# A helical minibinder against chloramphenicol 3-O phosphotransferase

The starting design was an 86-residue minibinder modelled against bacterial chloramphenicol 3-O phosphotransferase. All structures and binding outcomes described here were computed, not measured.

Target sequence: MPPPLGQIILINGASSAGKTTLCRALRDALPDTLAGPFLHFSLDFFMFDADVLPRTPQGRIREWSRIRPQVFGGFYRCLPALLGAGNNLVVDLILENSAQWDQLRELLAPYDVTLVGLHCPVEELERREAARGDRRPGDARRDAQTVHTFVPYDLELDCRDPVLHNVERVVSGWTARAVSGGRGKETE

Starting design: SKVEEAREKLVKSLKLAIAAYKKIGDKEREAKVKEILENIDEDPEKYIKDLFEMGSSIKNNVPARLAILSAVRLKVYVEEKKEAAQ

This is the structural model for those sequences.
Amino acid sequence: MPPPLGQIILINGASSAGKTTLCRALRDALPDTLAGPFLHFSLDFFMFDADVLPRTPQGRIREWSRIRPQVFGGFYRCLPALLGAGNNLVVDLILENSAQWDQLRELLAPYDVTLVGLHCPVEELERREAARGDRRPGDARRDAQTVHTFVPYDLELDCRDPVLHNVERVVSGWTARAVSGGRGKETE
Amino acid sequence: SKVEEAREKLVKSLKLAIAAYKKIGDKEREAKVKEILENIDEDPEKYIKDLFEMGSSIKNNVPARLAILSAVRLKVYVEEKKEAAQ
């Protein structure tokens, strides 16, 4: 029997909105499917935390403005490869513009996608950015200006709500999609 | 209140889980969820692990998803009760 196709839950939001924390909590709470457990896959981990990018001795990313679209596009192409192999995914990322969303939407068209927006007021983002100390100042403010302006979400969350409450909302929405998909109107 | 809202959501998903287990003929799990529903006011924290275990089947199906949703809602209910008692 070929493996069932994987499902994906996408968490889009500004830097410092808490996407990784939510994704890890979701990975741990979501039930297995016939495809297996949910795996956490992260744009920031792919790009920055796994030491992927070549850097100058001064720490600047070599050729960044030239290669950035290719690196982001590569990340997007990993997702259907993982899903097509039968892996379920909880993914955190940031969509910076509509062209990125258009590309991702097209790549994910064959798959079951739950698209979640994690909203966060700019003041809260900046407070968190400062507390972390591992991001350049201004990333969160720049992201907050555009990140939620072009994506049609299935579910929208607030970063100020407790993580457990946001997990409940995602699991509820995810469960409702499966229950109502040809089985009548059992909704939350 | 936040406690009452959390309880209402929990009860709804537990009842849906009971009906789903009944529909597939899983009498053992149907009975277990009924036991949980009867005891959520007295010792709710006791049953969180049971619900997660019921939902951790190697096959995803509607009852397993409802068990997991109920486990998460039970955690929310327990948390809200603790906060209301402070």

The binder laid its fourth helix along the target helix running from Leu164 to Val179. Binder Arg65 lay near target Trp174, binder Leu69 and Arg73 occupied the middle, and binder Val76 and Glu80 met target His165. The binder also touched the target loop from Pro31 to Leu34. Each variant was made from the reference, the best design up to that point.

## 1. R73K

Binder Arg73 formed a salt bridge with target Glu168 and a hydrogen bond with target Ser172. With lysine there, predicted affinity fell sharply. Lys73 kept the bridge but lost the hydrogen bond, and binder Lys9 lost its own bridge to Glu168. Positive charge alone seemed insufficient, and the starting design remained the reference.

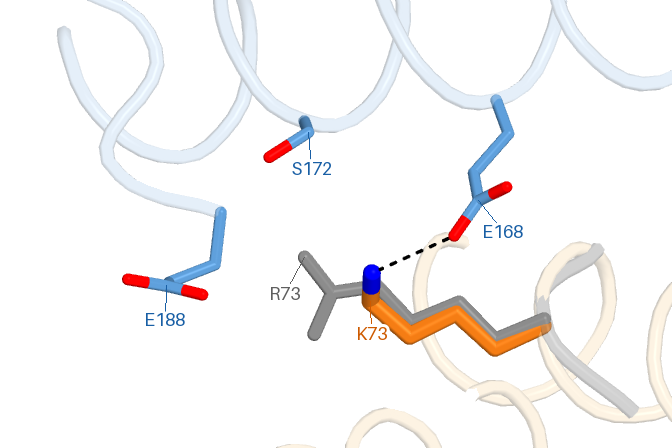
R73K beside target Glu168 and Ser172, with the old side chain gray, the new one orange and target residues blue. Here and below, any dashes link polar atoms that lie close in one sampled model; the discussion ignores those that don't recur across predictions.

## 2. V72A

Binder Val72, in helix 4, rested against target Val167 and Glu168. The alanine variant was a better predicted binder and became the reference. Ala72 touched only Glu168, while binder Glu79 gained contact with target Leu164. Binder Lys59 and Asn60 left the target loop, and binder Arg73 lost its bond to target Ser172. A smaller side chain may have let the helices settle differently.

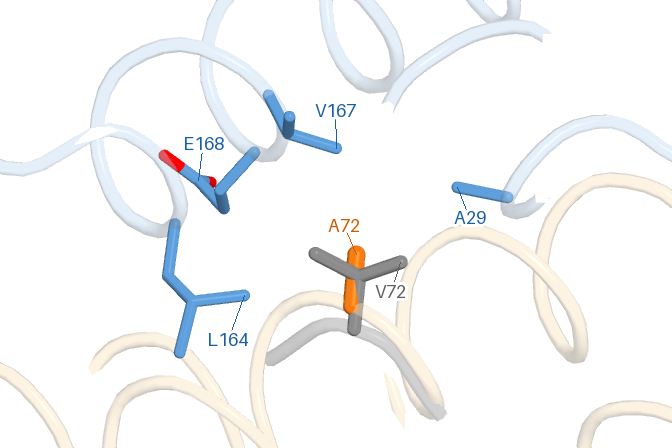
V72A near target Leu164, Val167 and Glu168.

## 3. A64S + I68T

In helix 4, binder Ala64 had no lasting target contact, while Ile68 lay against target Pro31. Predicted affinity decreased greatly. Ser64 found no partner and Thr68 still met the proline, but the binder shifted. Threonine may have covered the nonpolar ring less well, although neither mutation was tested alone.

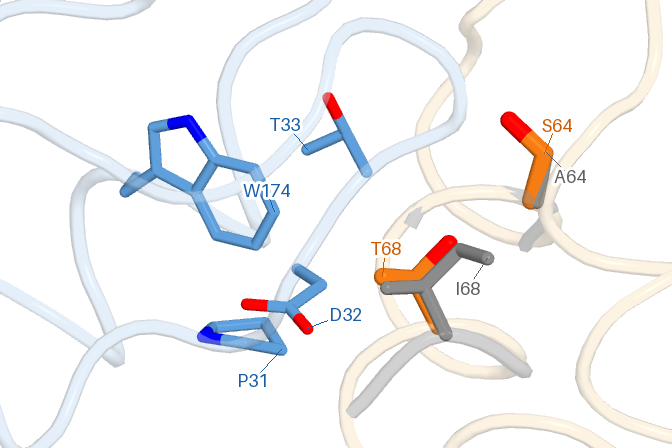
A64S + I68T near target Pro31 and Trp174, with the old binder superimposed on the new pose.

## 4. K46G + I58T

Binder Lys46, in helix 3, made no persistent target contact, and Ile58, in the following loop, grazed target Leu34. Predicted affinity rose, and both mutations were kept. Neither new residue engaged the target, but binder Arg65 gained a hydrogen bond to target Gln7, and binder Arg73 regained one to target Ser172. The benefit was probably indirect and could not be assigned to either mutation.

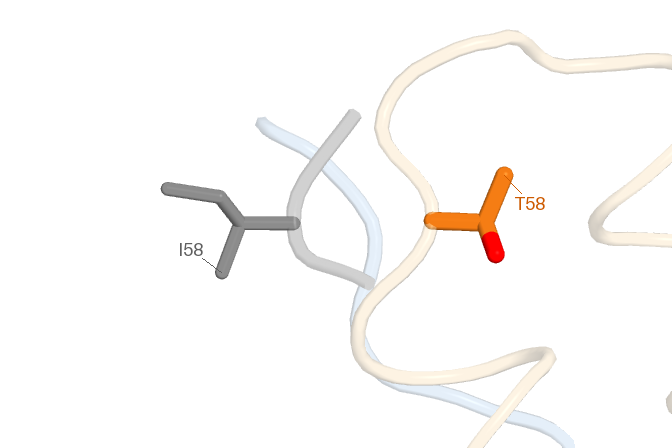
I58T, with the old binder superimposed on the new pose and no target residue close enough to draw.

## 5. L69F

Binder Leu69 nestled among target Val171, Ser172 and Thr175. Phenylalanine made a far poorer predicted binder, which could not be placed reliably on the target. The rigid ring was probably too bulky for this spot between the helices.

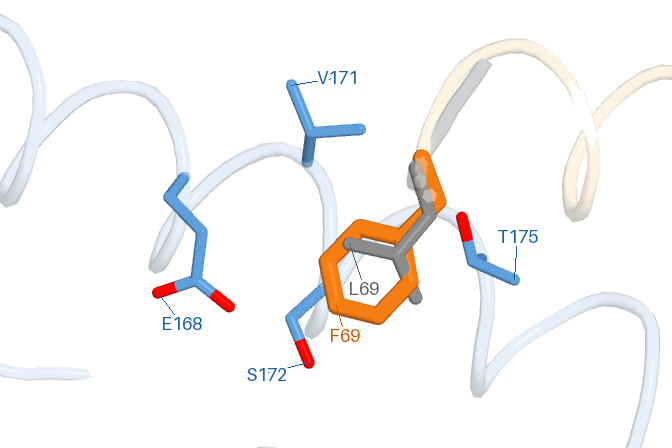
L69F overlaid on the earlier pose, near target Val171, Ser172 and Thr175.

## 6. A72K + E80H

Binder Ala72 touched target Glu168, and binder Glu80 hydrogen-bonded to target His165. Replacing both caused a steep fall in predicted affinity and left the binding mode uncertain. Lysine may have crowded the helices, or histidine may have disrupted the hydrogen bond; the pair could not distinguish these explanations.

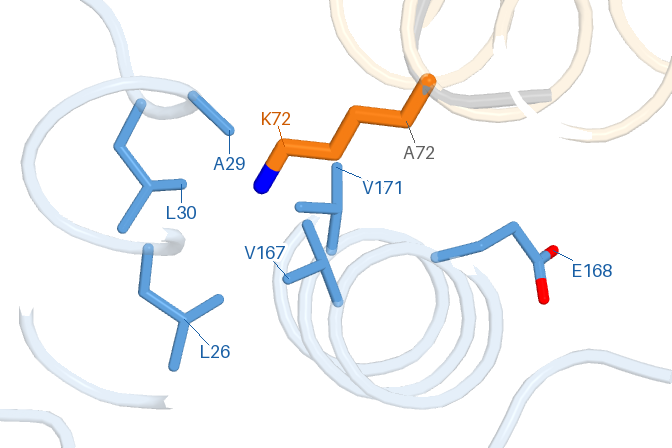
A72K overlaid on the earlier pose, near target Val167, Glu168 and Val171.

## 7. N61Q + E83A

At opposite ends of helix 4, binder Asn61 brushed target Ala178 and binder Glu83 had no regular target partner. Predicted affinity increased, making this variant the reference. Neither replacement held a target contact. However, binder Ser57 gained a backbone-to-backbone hydrogen bond with target Asp32, while binder Arg73 again lost its bond to target Ser172. The new link between loops may have helped, though which mutation promoted it was unclear.

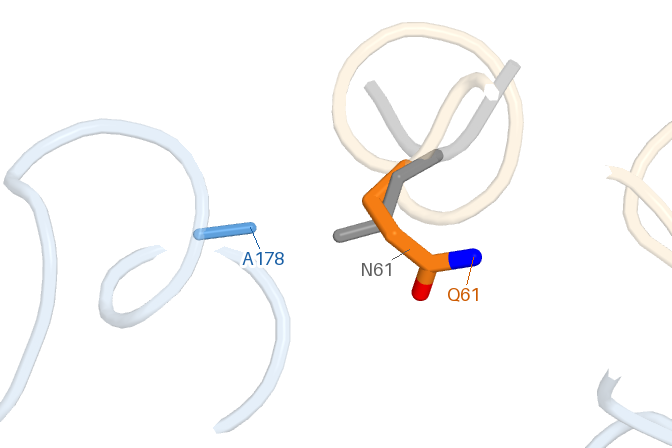
N61Q beside target Ala178.

## 8. R65M + E80T

Binder Arg65 lay across target Trp174, Thr175 and Ala178, hydrogen-bonding to the first two, while binder Glu80 bonded to target His165. The double mutant was a much poorer predicted binder, with no dependable placement. Methionine cannot donate arginine's side-chain hydrogen bonds, and threonine lacks glutamate's reach, so either could have been responsible.

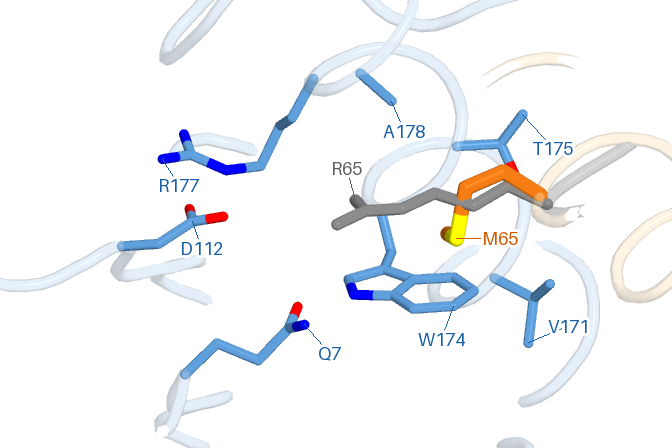
R65M overlaid on the earlier pose, near target Trp174, Thr175 and Ala178.

## 9. F52K

Binder Phe52, in helix 3, covered target Ala29, Leu30 and Pro31. Predicted affinity was essentially unchanged with lysine, and the reference stood. Lys52 still touched Ala29, and added a hydrogen bond to the backbone of target Asp28 and a salt bridge with target Asp32. Polar interactions apparently compensated for the lost aromatic surface.

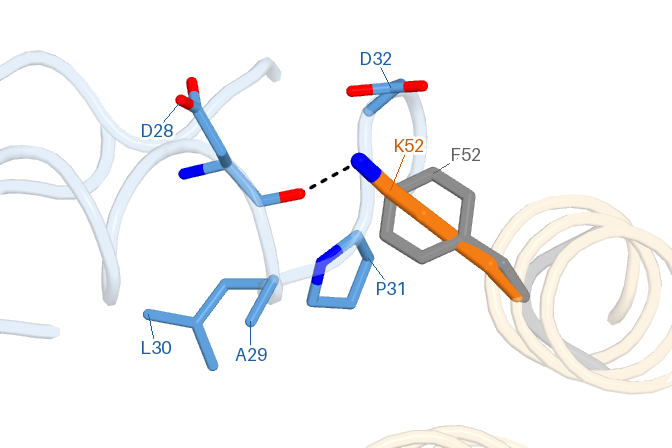
F52K beside target Asp28 through Asp32.

## 10. L16R

Binder Leu16, in helix 1, had no sustained contact with the target. Arginine left predicted affinity about level and was not retained. It only skimmed target Val179, probably too marginal a contact to matter.

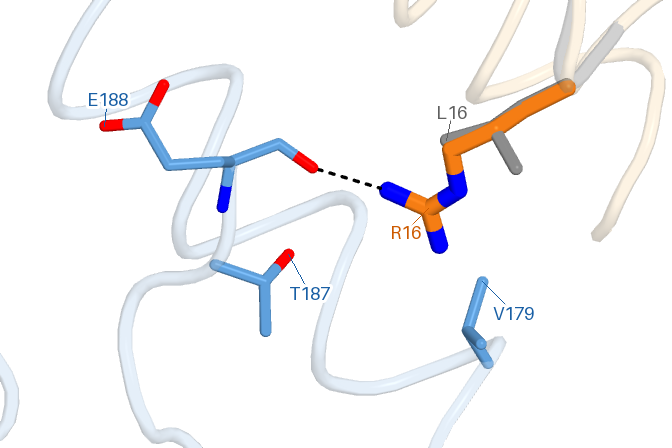
L16R near target Val179, Thr187 and Glu188.

## 11. Q61W

Binder Gln61 began helix 4 without a steady target partner. Predicted affinity fell markedly with tryptophan. The ring met target Thr33, and binder Lys9 bridged to target Glu168, but binder Ser57 lost its bond to target Asp32 and binder Val62 left target Val179. Accommodating the large ring may have displaced more useful contacts.

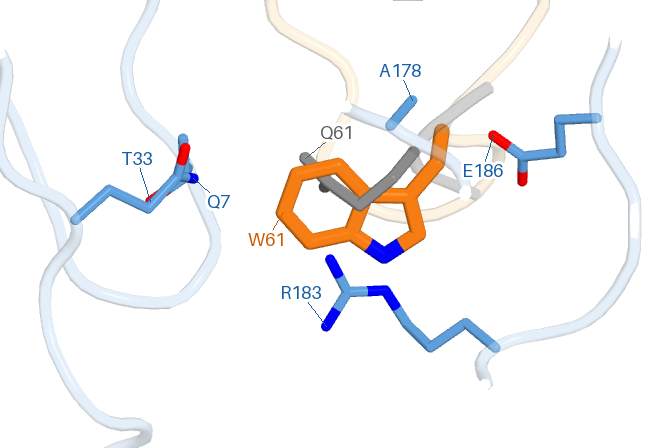
Q61W near target Gln7, Thr33 and Ala178.

## 12. V76N

Binder Val76 fitted among target Leu164, His165 and Glu168. Asparagine brought a large decrease in predicted affinity. It made only glancing contact with Leu164 and His165, binder Glu80 lost its hold on that histidine, and the backbone bond to target Asp32 disappeared. This site appeared to prefer a compact nonpolar group to an amide.

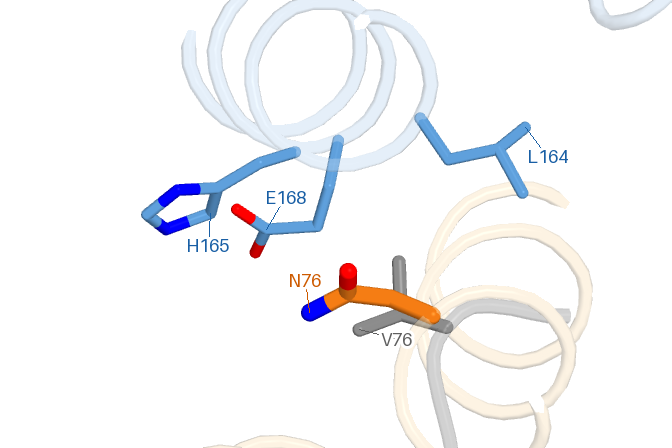
V76N beside target Leu164, His165 and Glu168.

## 13. R73Q + E79Q

Binder Arg73 paired with target Glu168, and binder Glu79 leaned on target Leu164. The variant with two glutamines was a far poorer predicted binder. Gln79 kept its contact, whereas Gln73 exchanged the salt bridge for a hydrogen bond. Binder Lys9 now bridged to Glu168, but the bond to target Asp32 was lost and binder Ile68 parted from target Trp174. Together with R73K, this suggested a preference for arginine, although E79Q may have contributed.

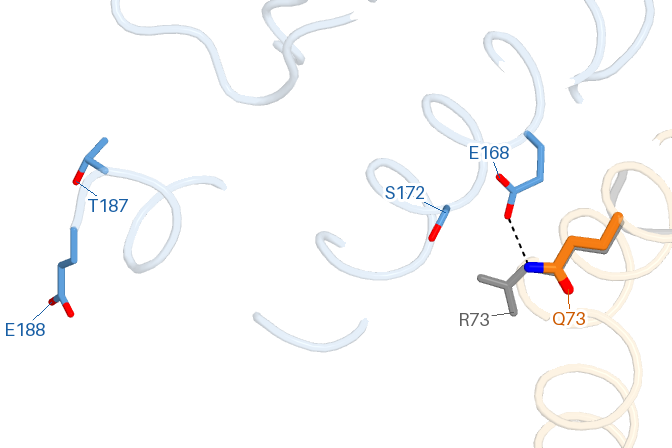
R73Q near target Glu168 and Ser172.

## 14. R65Y

Binder Arg65, which bonded to the backbone of target Trp174 and contacted target Thr175 and Ala178, was here replaced alone. Predicted affinity fell steeply, and no trustworthy arrangement of the complex emerged. A stiff aromatic side chain probably could not reproduce arginine's flexible reach and hydrogen bonding.

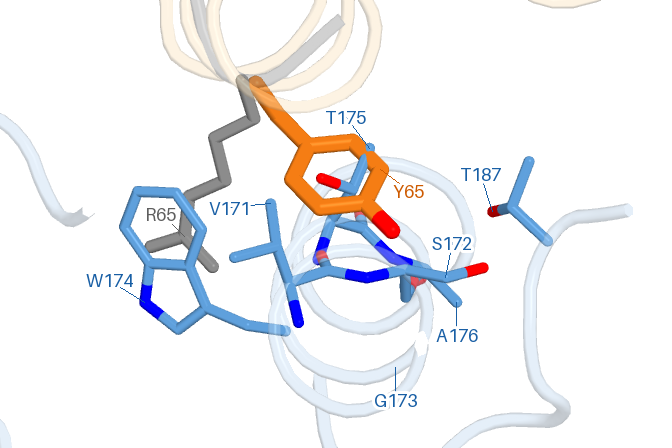
R65Y overlaid on the earlier pose, near target Trp174 and Thr175.

## 15. S56I

Binder Ser56, in the loop before helix 4, lightly touched target Pro31 and Asp32. With isoleucine, predicted affinity decreased. Ile56 sat more fully against the proline, but binder Ser57 lost its bond to Asp32 and binder Ile68 lost contact with target Trp174. The branched side chain may have disturbed the loop's fit.

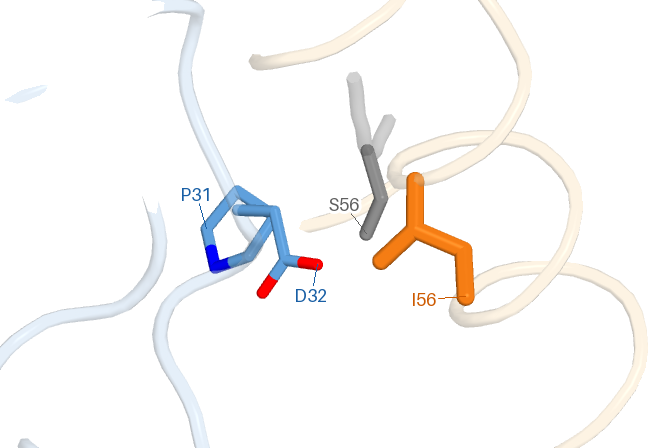
S56I beside target Pro31 and Asp32.

## 16. L16Y + R65Q

Binder Leu16 lacked a stable target contact, whereas Arg65 engaged target Trp174, Thr175 and Ala178. Predicted affinity decreased sharply, and the binder's position became uncertain. The shorter, neutral glutamine was the likelier cause, given the other results at position 65, but an effect of Tyr16 could not be excluded.

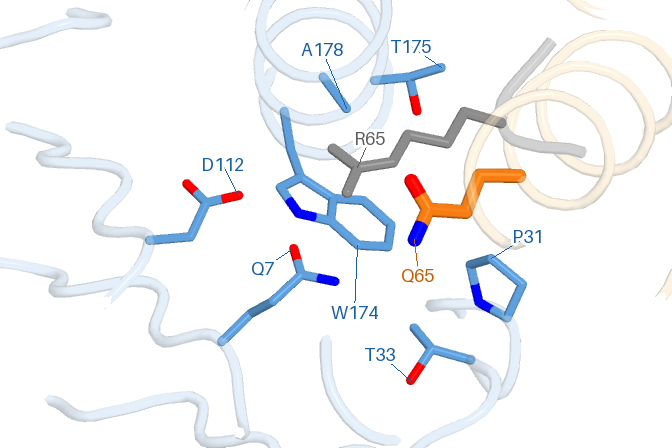
R65Q near target Trp174, Thr175 and Ala178.

## 17. V76Y

Binder Val76 contacted target Leu164, His165 and Glu168. Tyrosine gave a poorer predicted binder. It kept the first two contacts and reached target Pro162 instead of Glu168, while binder Glu80 separated from His165. The ring's retained packing may explain why it cost less than asparagine, though its bulk seemed to displace Glu80.

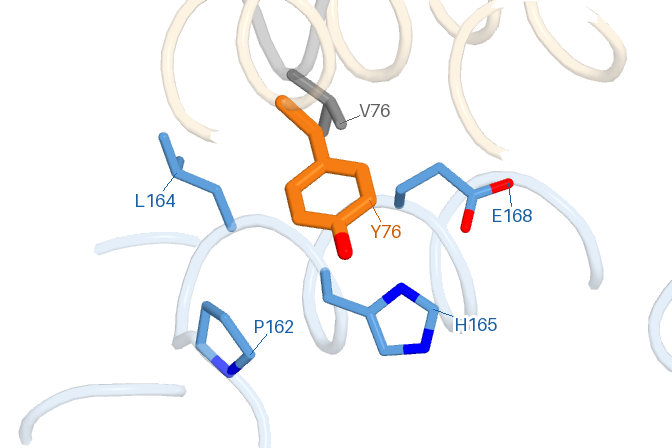
V76Y near target Pro162, Leu164, His165 and Glu168.

## 18. F52K + A72V

Binder Phe52 lay over target Ala29, Leu30 and Pro31, while binder Ala72 now just grazed target Glu168. Predicted affinity hardly moved, and the reference was kept. Lys52 again bridged to target Asp32 and bonded to the backbones of target Asp28 and Leu30, while Val72 met target Val167 and Glu168. Binder Ser56 and Gln61 gained contacts with the target loop, but Ser57 lost its backbone bond. Since F52K alone was neutral, alanine's earlier advantage apparently depended on its surroundings.

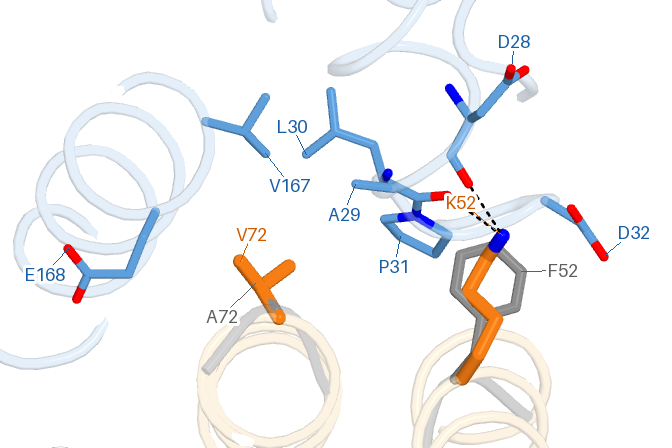
F52K + A72V near target Asp28 through Asp32, Val167 and Glu168.

## The final design and the target's preferences

Variant 7 was the best overall and a far better predicted binder than the starting design. It carried K46G + I58T + N61Q + V72A + E83A.

Final design: SKVEEAREKLVKSLKLAIAAYKKIGDKEREAKVKEILENIDEDPEGYIKDLFEMGSSTKNQVPARLAILSAARLKVYVEEKKAAAQ

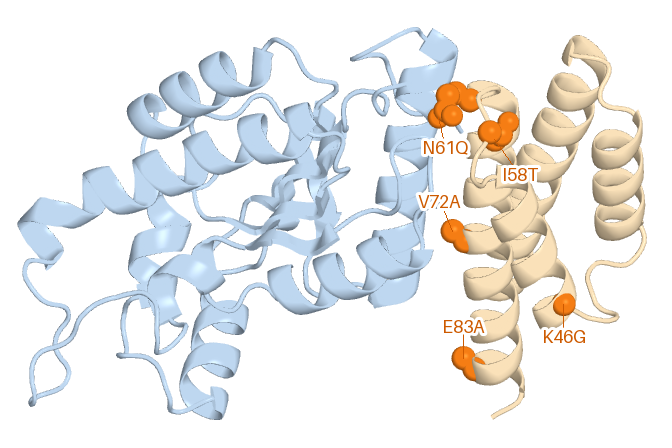
The final complex, with the target pale blue, the binder pale orange and side chains that differ from the start shown as orange spheres.

The predictions favored a binder helix lying along target Leu164 to Val179, and the gains came from mutations that left its main contact residues intact. They favored arginine at binder position 65 for the backbone of target Trp174, and at position 73 for target Glu168. Moderately sized aliphatic side chains suited the spaces between the helices: binder Leu69 against target Val171 and Thr175, and binder Val76 against target Leu164 and His165. Evidence from paired mutations also supported, less firmly, binder Ile68 against target Pro31, binder Glu80 at target His165, and a small residue at position 72.

Beside the target loop, binder position 52 accepted either phenylalanine or lysine. The backbone bond from binder Ser57 to target Asp32 appeared useful but replaceable. The predictions disfavored substituting either arginine, placing a polar amide at position 76, or adding bulk at positions 56, 61, 69 and 76, even where the larger residue made a new contact.